User: The target is the flagellar secretion chaperone FliS from Gammaproteobacteria: MYQSGASQYQKVNVTSEVLDADPHRLIQLLMEAALTRMAQAKGAIQRKDMQEKASLLGRVNEIIQTLKSSLDHTQGGELAGNLDRLYDYMIRRILEASGQNSTDMIDEVMGLMLEVKTGWDGIRQEYLESVHGTRPETDESASGRLSSSVSA

The starting design is a 92-residue minibinder: DEDEDEEEDEDDDEDDEEEKKFARYIPRSIMFAVGGEDDDEDGEEKRRQMRLLFLRAMMKKDSGEELRKLALKLLVLDDGEDEEEELEEELQ

The two are predicted to dock like this:
Amino acid sequence: MYQSGASQYQKVNVTSEVLDADPHRLIQLLMEAALTRMAQAKGAIQRKDMQEKASLLGRVNEIIQTLKSSLDHTQGGELAGNLDRLYDYMIRRILEASGQNSTDMIDEVMGLMLEVKTGWDGIRQEYLESVHGTRPETDESASGRLSSSVSA
Amino acid sequence: DEDEDEEEDEDDDEDDEEEKKFARYIPRSIMFAVGGEDDDEDGEEKRRQMRLLFLRAMMKKDSGEELRKLALKLLVLDDGEDEEEELEEELQ
């Protein structure tokens, strides 16, 4: 049997992307994979492929557990606790969806995940500033302070 | 022997509905902080503080290598433990 070089090349390319990703990108990749696997699980339910459904949704819950374990309850305060509770709800809901073969419940979790991911995507600039230091924004800051002092 | 033990079963359904409302609230709050615009400077600063809190909440400062290990396991290894074992050995 052929093992095509393209198949091995694709594994190497995905591996390289994960190895080079910063932590913010790693979380993006995890959320993207969960969304993709939930979409695939809906298709598996429609085809009545219950083994594929269980495998996909199990991986989704492993991804959500990883996101949950990454939360910083010390620095994230109440928001981290609220996110923890949200992730617990999503895990439970995915198990219910699997047991009931409910694509509507999968859609619900996909919507929640997409909203969190959209927020996470939207703070990439804040992440970059936190790890690389503050960009020099002296022109705007100096202008703003001077304008505020004089804007009388 | 009046068994006050609660064969009443409706409370579980109400708990699920409350959890569903809670689950919708958190993403909406995050989206408001990220998507806000055209507010005055006080509103912009509050949204900026929420974005920074969200950043800090979502990931521990030093979790990058553990996160990378788990991401490799979950995103590269679709099936088969043989592939997972082989990948881990090469990452030593």

How does it sit on the target?

Advisor: All structures and binding effects here are computed predictions, not measurements. Three binder helices lie against a mostly helical surface. The first runs along target Asn82, Tyr89 and Glu115. The second, with the loop after it, sets Phe54, Leu55, Met58 and Met59 around target Trp120. The third covers target Val18, Leu26 and Leu30 and reaches Arg59.

User: What does F54Q do?

Advisor: The predicted effect is negative. Binder Phe54 packs against target Leu79, Leu83, Gly119, Trp120 and Ile123, while glutamine keeps only Leu79 and Ile123. A smaller, polar side chain probably fills this greasy hollow poorly. The mutation is dropped.

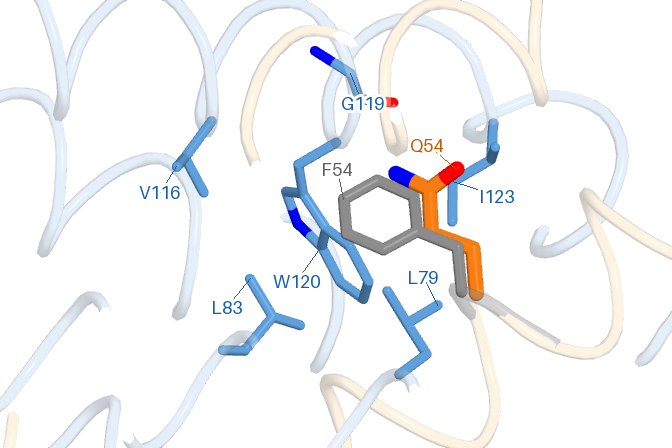
F54Q near target Leu79, Leu83 and Trp120, with the old side chain gray, the new one orange and target residues blue. Each close-up shows one of several predicted models, with close polar atoms joined by dashes; the description keeps to bonds found in a majority of the models.

User: What about E19L, G43A, M59H and L74E together?

Advisor: This mutant scores level with the reference, the best design so far, which stays. Leu19 adds contact with target Arg85, Ala43 makes no lasting contact, and His59 loses target Tyr127. Glu74 forms salt bridges with target Arg37 and Arg59 but sits near the like-charged Glu62. Gains and losses may cancel.

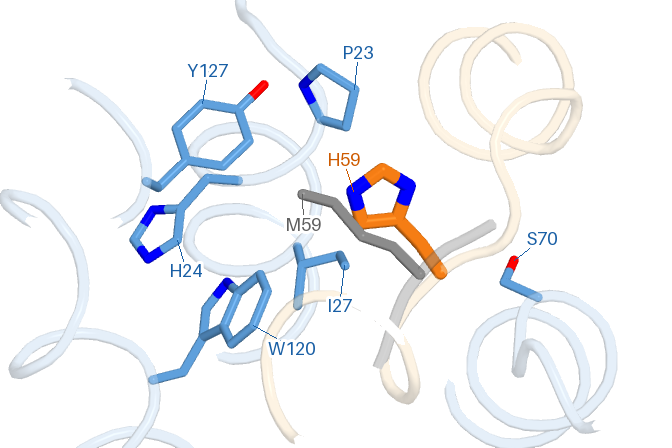
M59H beside target Pro23, Ile27, Trp120 and Tyr127.

User: And R51K?

Advisor: It scores above the reference and replaces it. Lysine, like arginine, lies against target Ile123 and pairs with Glu126, so its own contacts don't explain the gain. Changes elsewhere may contribute: binder Ile30 meets target Leu79, and binder Arg48 pairs with target Glu129.

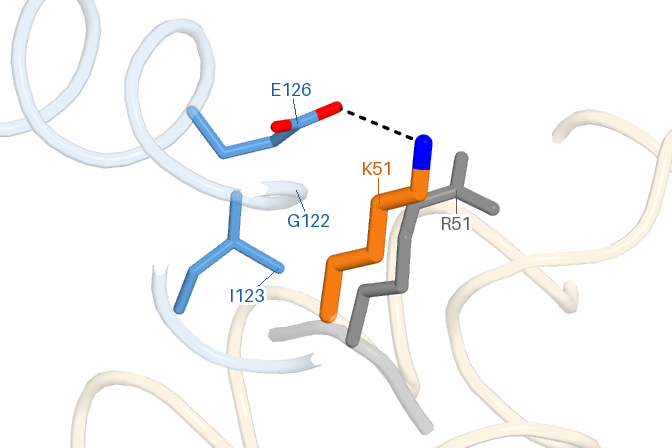
R51K with target Gly122, Ile123 and Glu126.

User: How do E8D, E65Y and A71M fare?

Advisor: The predicted effect is neutral, so none is kept. Binder positions 8 and 65 have no stable target contact before or after. Ala71 only grazes the target, whereas methionine packs against its Val18, Leu29 and Leu30. Neighbouring binder residues lose contacts, perhaps offsetting that.

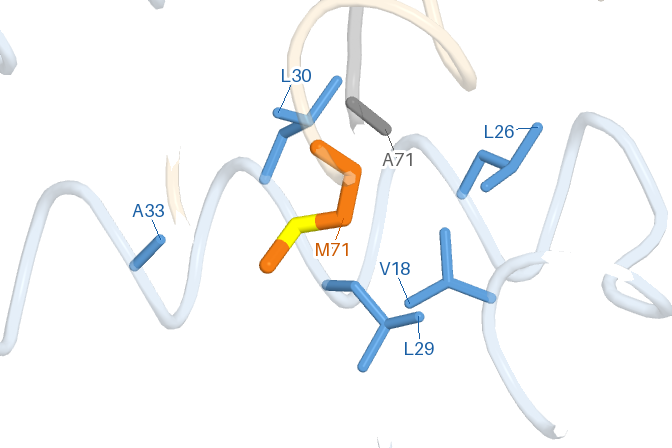
A71M among target Val18, Leu26, Leu29 and Leu30.

User: What happens with F22W, M31R and R68L?

Advisor: The mutant scores below the reference and is set aside. Trp22 adds target Tyr89, but Arg31 only brushes target Glu115, where methionine packed on both Glu115 and Thr118. Leu68 cannot make arginine's hydrogen bonds to the backbone of target Val18, Leu19 and Ala21. That loss is a plausible cause, though it isn't isolated.

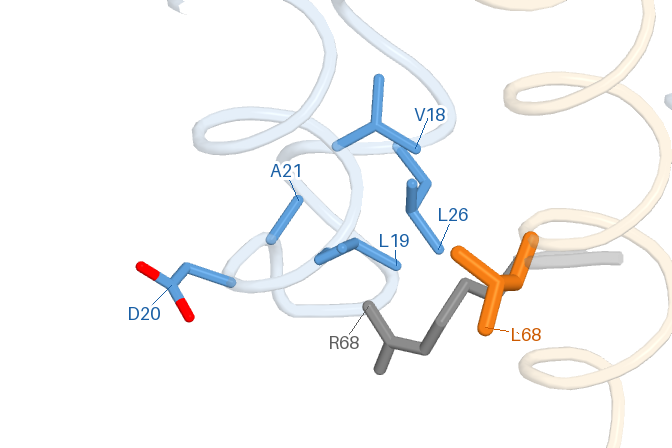
R68L beside target Val18, Leu19, Ala21 and Leu26.

User: And A57H, M59K and R68D?

Advisor: The predicted effect is strongly negative, and the reference stands. The mutant cannot be placed reliably, so its contacts are unknown. Histidine may crowd the space Ala57 occupies against target Gly76, Leu79 and Ala80. Lysine brings charge to Met59's hydrophobic site by target Trp120, and aspartate cannot donate Arg68's hydrogen bonds. Any of these could contribute.

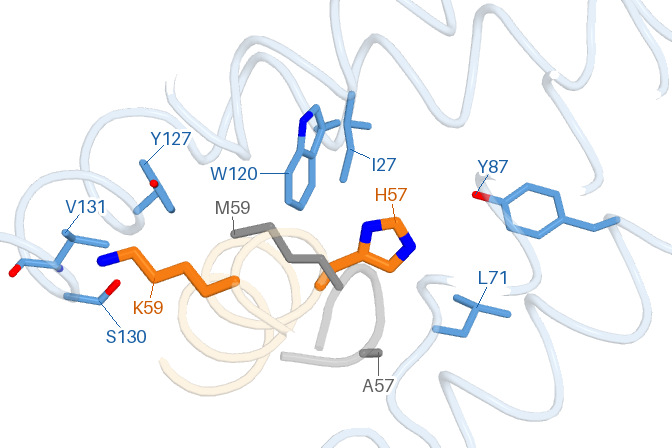
A57H and M59K, laid onto the earlier design's pose, with target Ile27, Leu71, Trp120 and Tyr127.

User: What does F22W do alone?

Advisor: It scores below the reference and is not kept. Binder Phe22 touches target Asn82 and Arg85, while tryptophan holds only Arg85. The larger ring seems to sit less well in this version of the first helix.

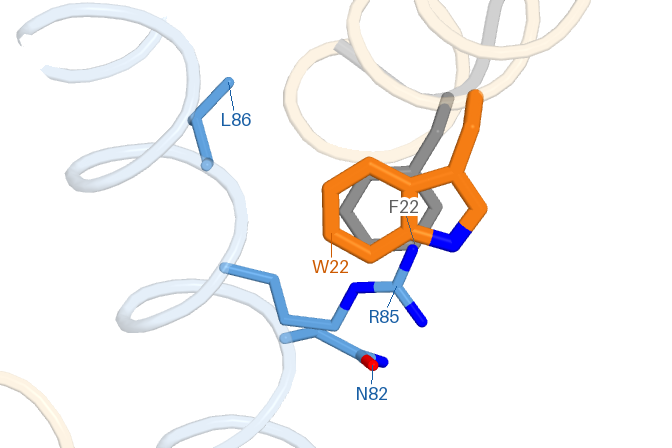
F22W with target Asn82, Arg85 and Leu86.

User: What about I26M, P27A and E65Y?

Advisor: The predicted effect is positive, and all three enter the reference. Met26 keeps isoleucine's contact with target Asn82, and Tyr65 stays off the interface. Ala27 retains target Leu112 and Glu115 but loses Leu86 and Val116. Replacing a proline may steady the binder's first helix by restoring a backbone hydrogen bond, though no mutation can be credited alone.

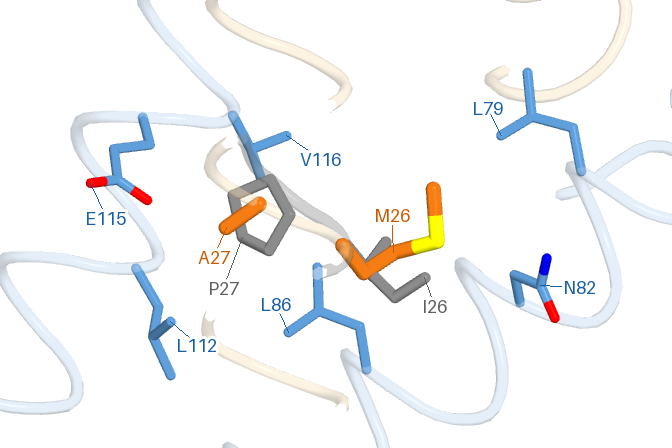
P27A and I26M near target Asn82, Leu86, Leu112 and Glu115.

User: How does K20R compare?

Advisor: It scores about the same, leaving Lys20 in place. Both side chains touch target Tyr89 and Glu108, and arginine adds a salt bridge to Glu108. Both also lie near the positive target Arg93, which may limit the benefit.

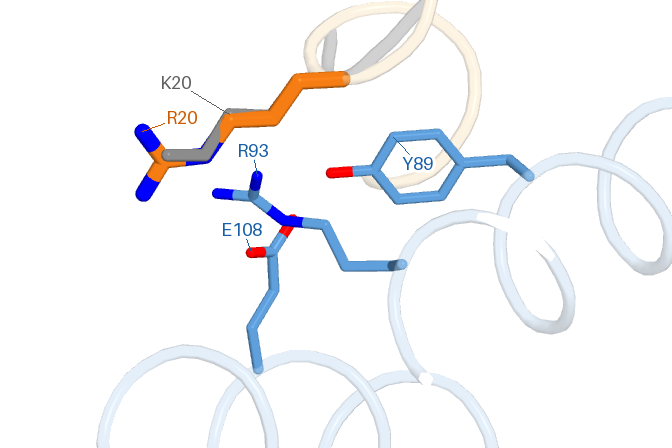
K20R with target Tyr89, Arg93 and Glu108.

User: And F22W on the present reference?

Advisor: Here the predicted effect is neutral, and the reference is unchanged. Tryptophan keeps target Asn82 and Arg85 and adds Leu86. The changes at nearby binder positions 26 and 27 may accommodate the ring better.

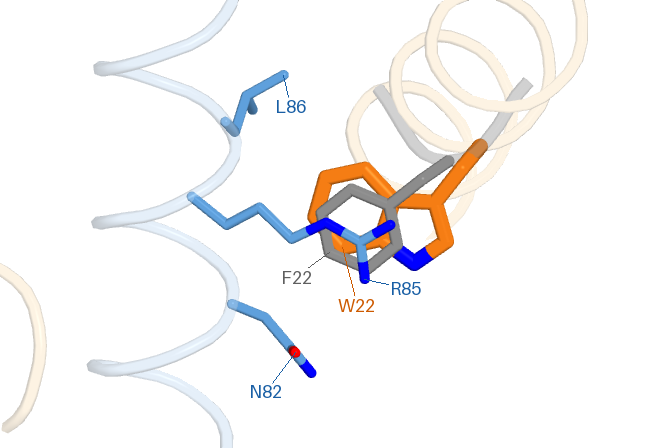
F22W beside target Asn82, Arg85 and Leu86.

User: What if F22W comes with M31R, M50F and K69L?

Advisor: This mutant scores above the reference and takes its place. Trp22 again reaches target Leu86. Arg31 keeps methionine's packing on target Glu115 and Thr118 and now adds a salt bridge to Glu115. Phe50 meets target Leu79, where methionine had no lasting contact, and position 69 remains off the interface. Since F22W alone is neutral on this background, the gain probably needs one or more of the others.

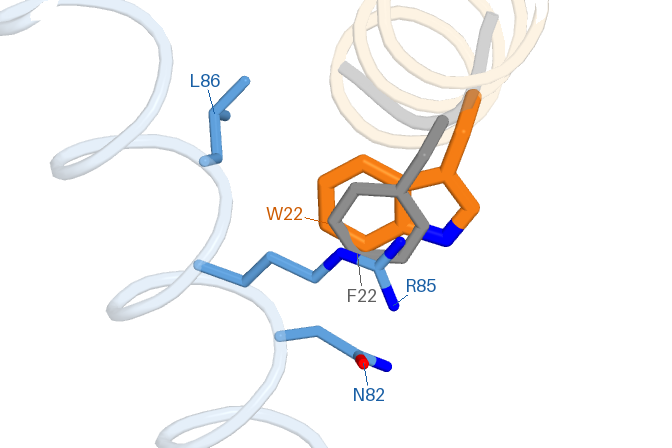
F22W with target Asn82, Arg85 and Leu86.

User: What do M26L, R56H, S63L and L67W do?

Advisor: The score hardly moves, so they are left out. Leu26 adds target Leu86, while His56 and Leu63 keep their contacts with target Gln75 and Ser70. Trp67 retains leucine's hydrophobic partners and hydrogen-bonds to target Ser69 and the Thr66 backbone. Binder Arg68, however, loses its bond to target Val18, which may counter those gains.

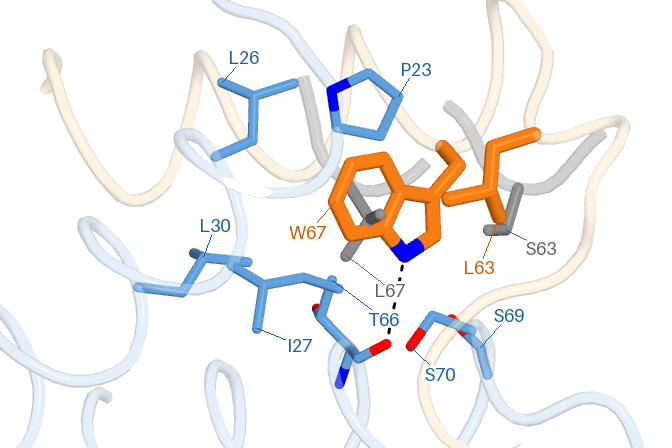
L67W and S63L near target Leu26, Ile27, Thr66, Ser69 and Ser70.

User: And K20R, A71M and L87H?

Advisor: They score level with the reference, which stays. Arg20 mirrors lysine's contacts, and position 87 makes none that persist. Met71 extends from target Val18 to Leu29 and Leu30, again without a predicted gain for the mutant.

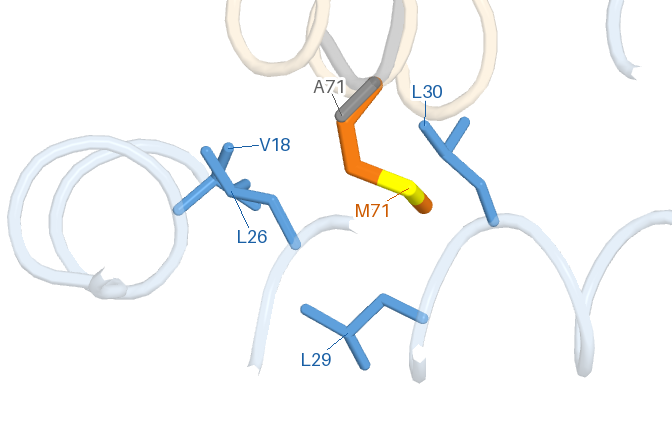
A71M with target Val18, Leu26, Leu29 and Leu30.

User: What about L87H alone?

Advisor: Its predicted effect is neutral, and Leu87 remains. The position is in the binder's fourth helix, where neither side chain holds on to the target.

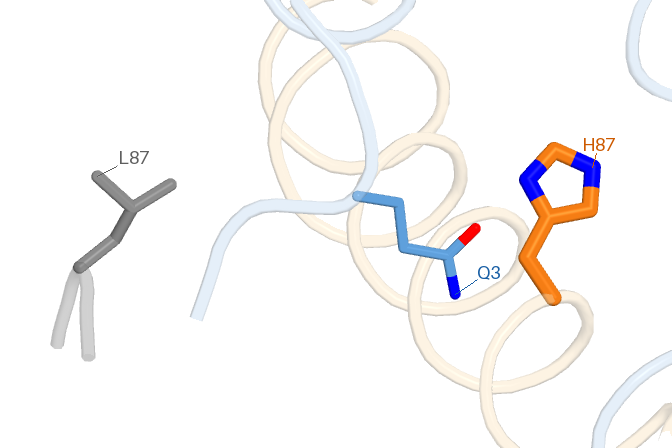
L87H, with the old binder laid onto the new pose, and target Gln3.

User: And L74E by itself?

Advisor: It neither raises nor lowers the score appreciably and is not adopted. Glutamate keeps leucine's packing on target Arg59 and Ile63 and the backbone hydrogen bond to Arg37. It adds a salt bridge to Arg37, but repulsion from target Glu62 may cancel the benefit.

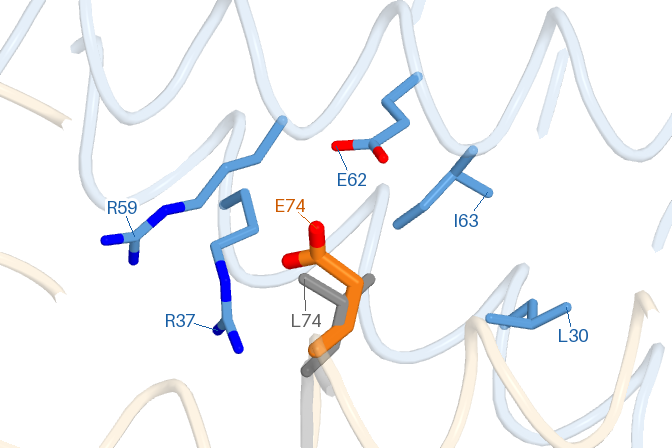
L74E among target Arg37, Arg59, Glu62 and Ile63.

User: What does L91H do?

Advisor: The mutant scores on a par with the reference, so leucine stays. Neither residue makes a stable target contact from this fourth-helix position.

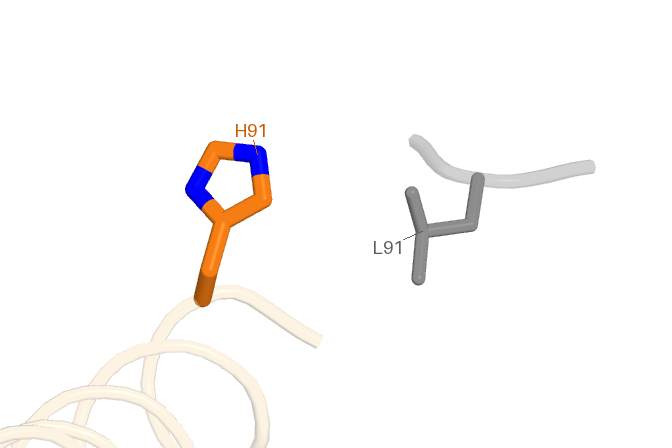
L91H, with the old binder laid onto the new pose and no target residue close enough to draw.

User: And E88L?

Advisor: The predicted effect is neutral, and Glu88 is retained. Removing this fourth-helix charge probably matters little because neither side chain engages the target.

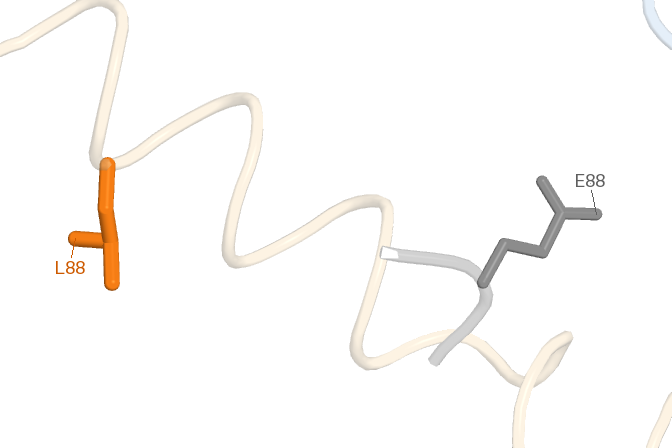
E88L, with the old binder laid onto the new pose and no target residue near enough to show.

User: Which design is best overall?

Advisor: The one carrying F22W, I26M, P27A, M31R, M50F, R51K, E65Y and K69L. It scores far above the start, with a confidently predicted interface: DEDEDEEEDEDDDEDDEEEKKWARYMARSIRFAVGGEDDDEDGEEKRRQFKLLFLRAMMKKDSGYELRLLALKLLVLDDGEDEEEELEEELQ

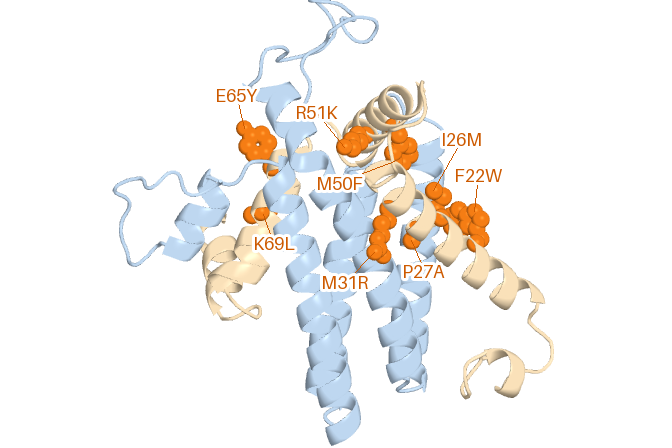
The whole final complex, with the target pale blue, the binder pale orange and side chains that differ from the start as orange spheres.

User: So what does this target want from a binder?

Advisor: The predictions favor a hydrophobic core against target Leu79, Leu83, Trp120 and Ile123, supplied by binder Phe54 with Leu55, Met58 and Met59. They also favor keeping a small Ala57 and an Arg68 that bonds to the target backbone, though the evidence for both comes from combined mutations. Around the core, lysine at binder 51 is preferred for pairing with target Glu126. Met26, Ala27, Arg31 by target Glu115 and Phe50 by target Leu79 are favored as members of groups, while the fit of Trp22 appears to depend on its surroundings.

The predictions argue against glutamine at binder 54, and against combining bulk at 57 with lysine at 59 and aspartate at 68. Extra salt bridges from binder 20 or 74, each near a like charge, bring no predicted gain, and neither do the substitutions tried in the fourth helix.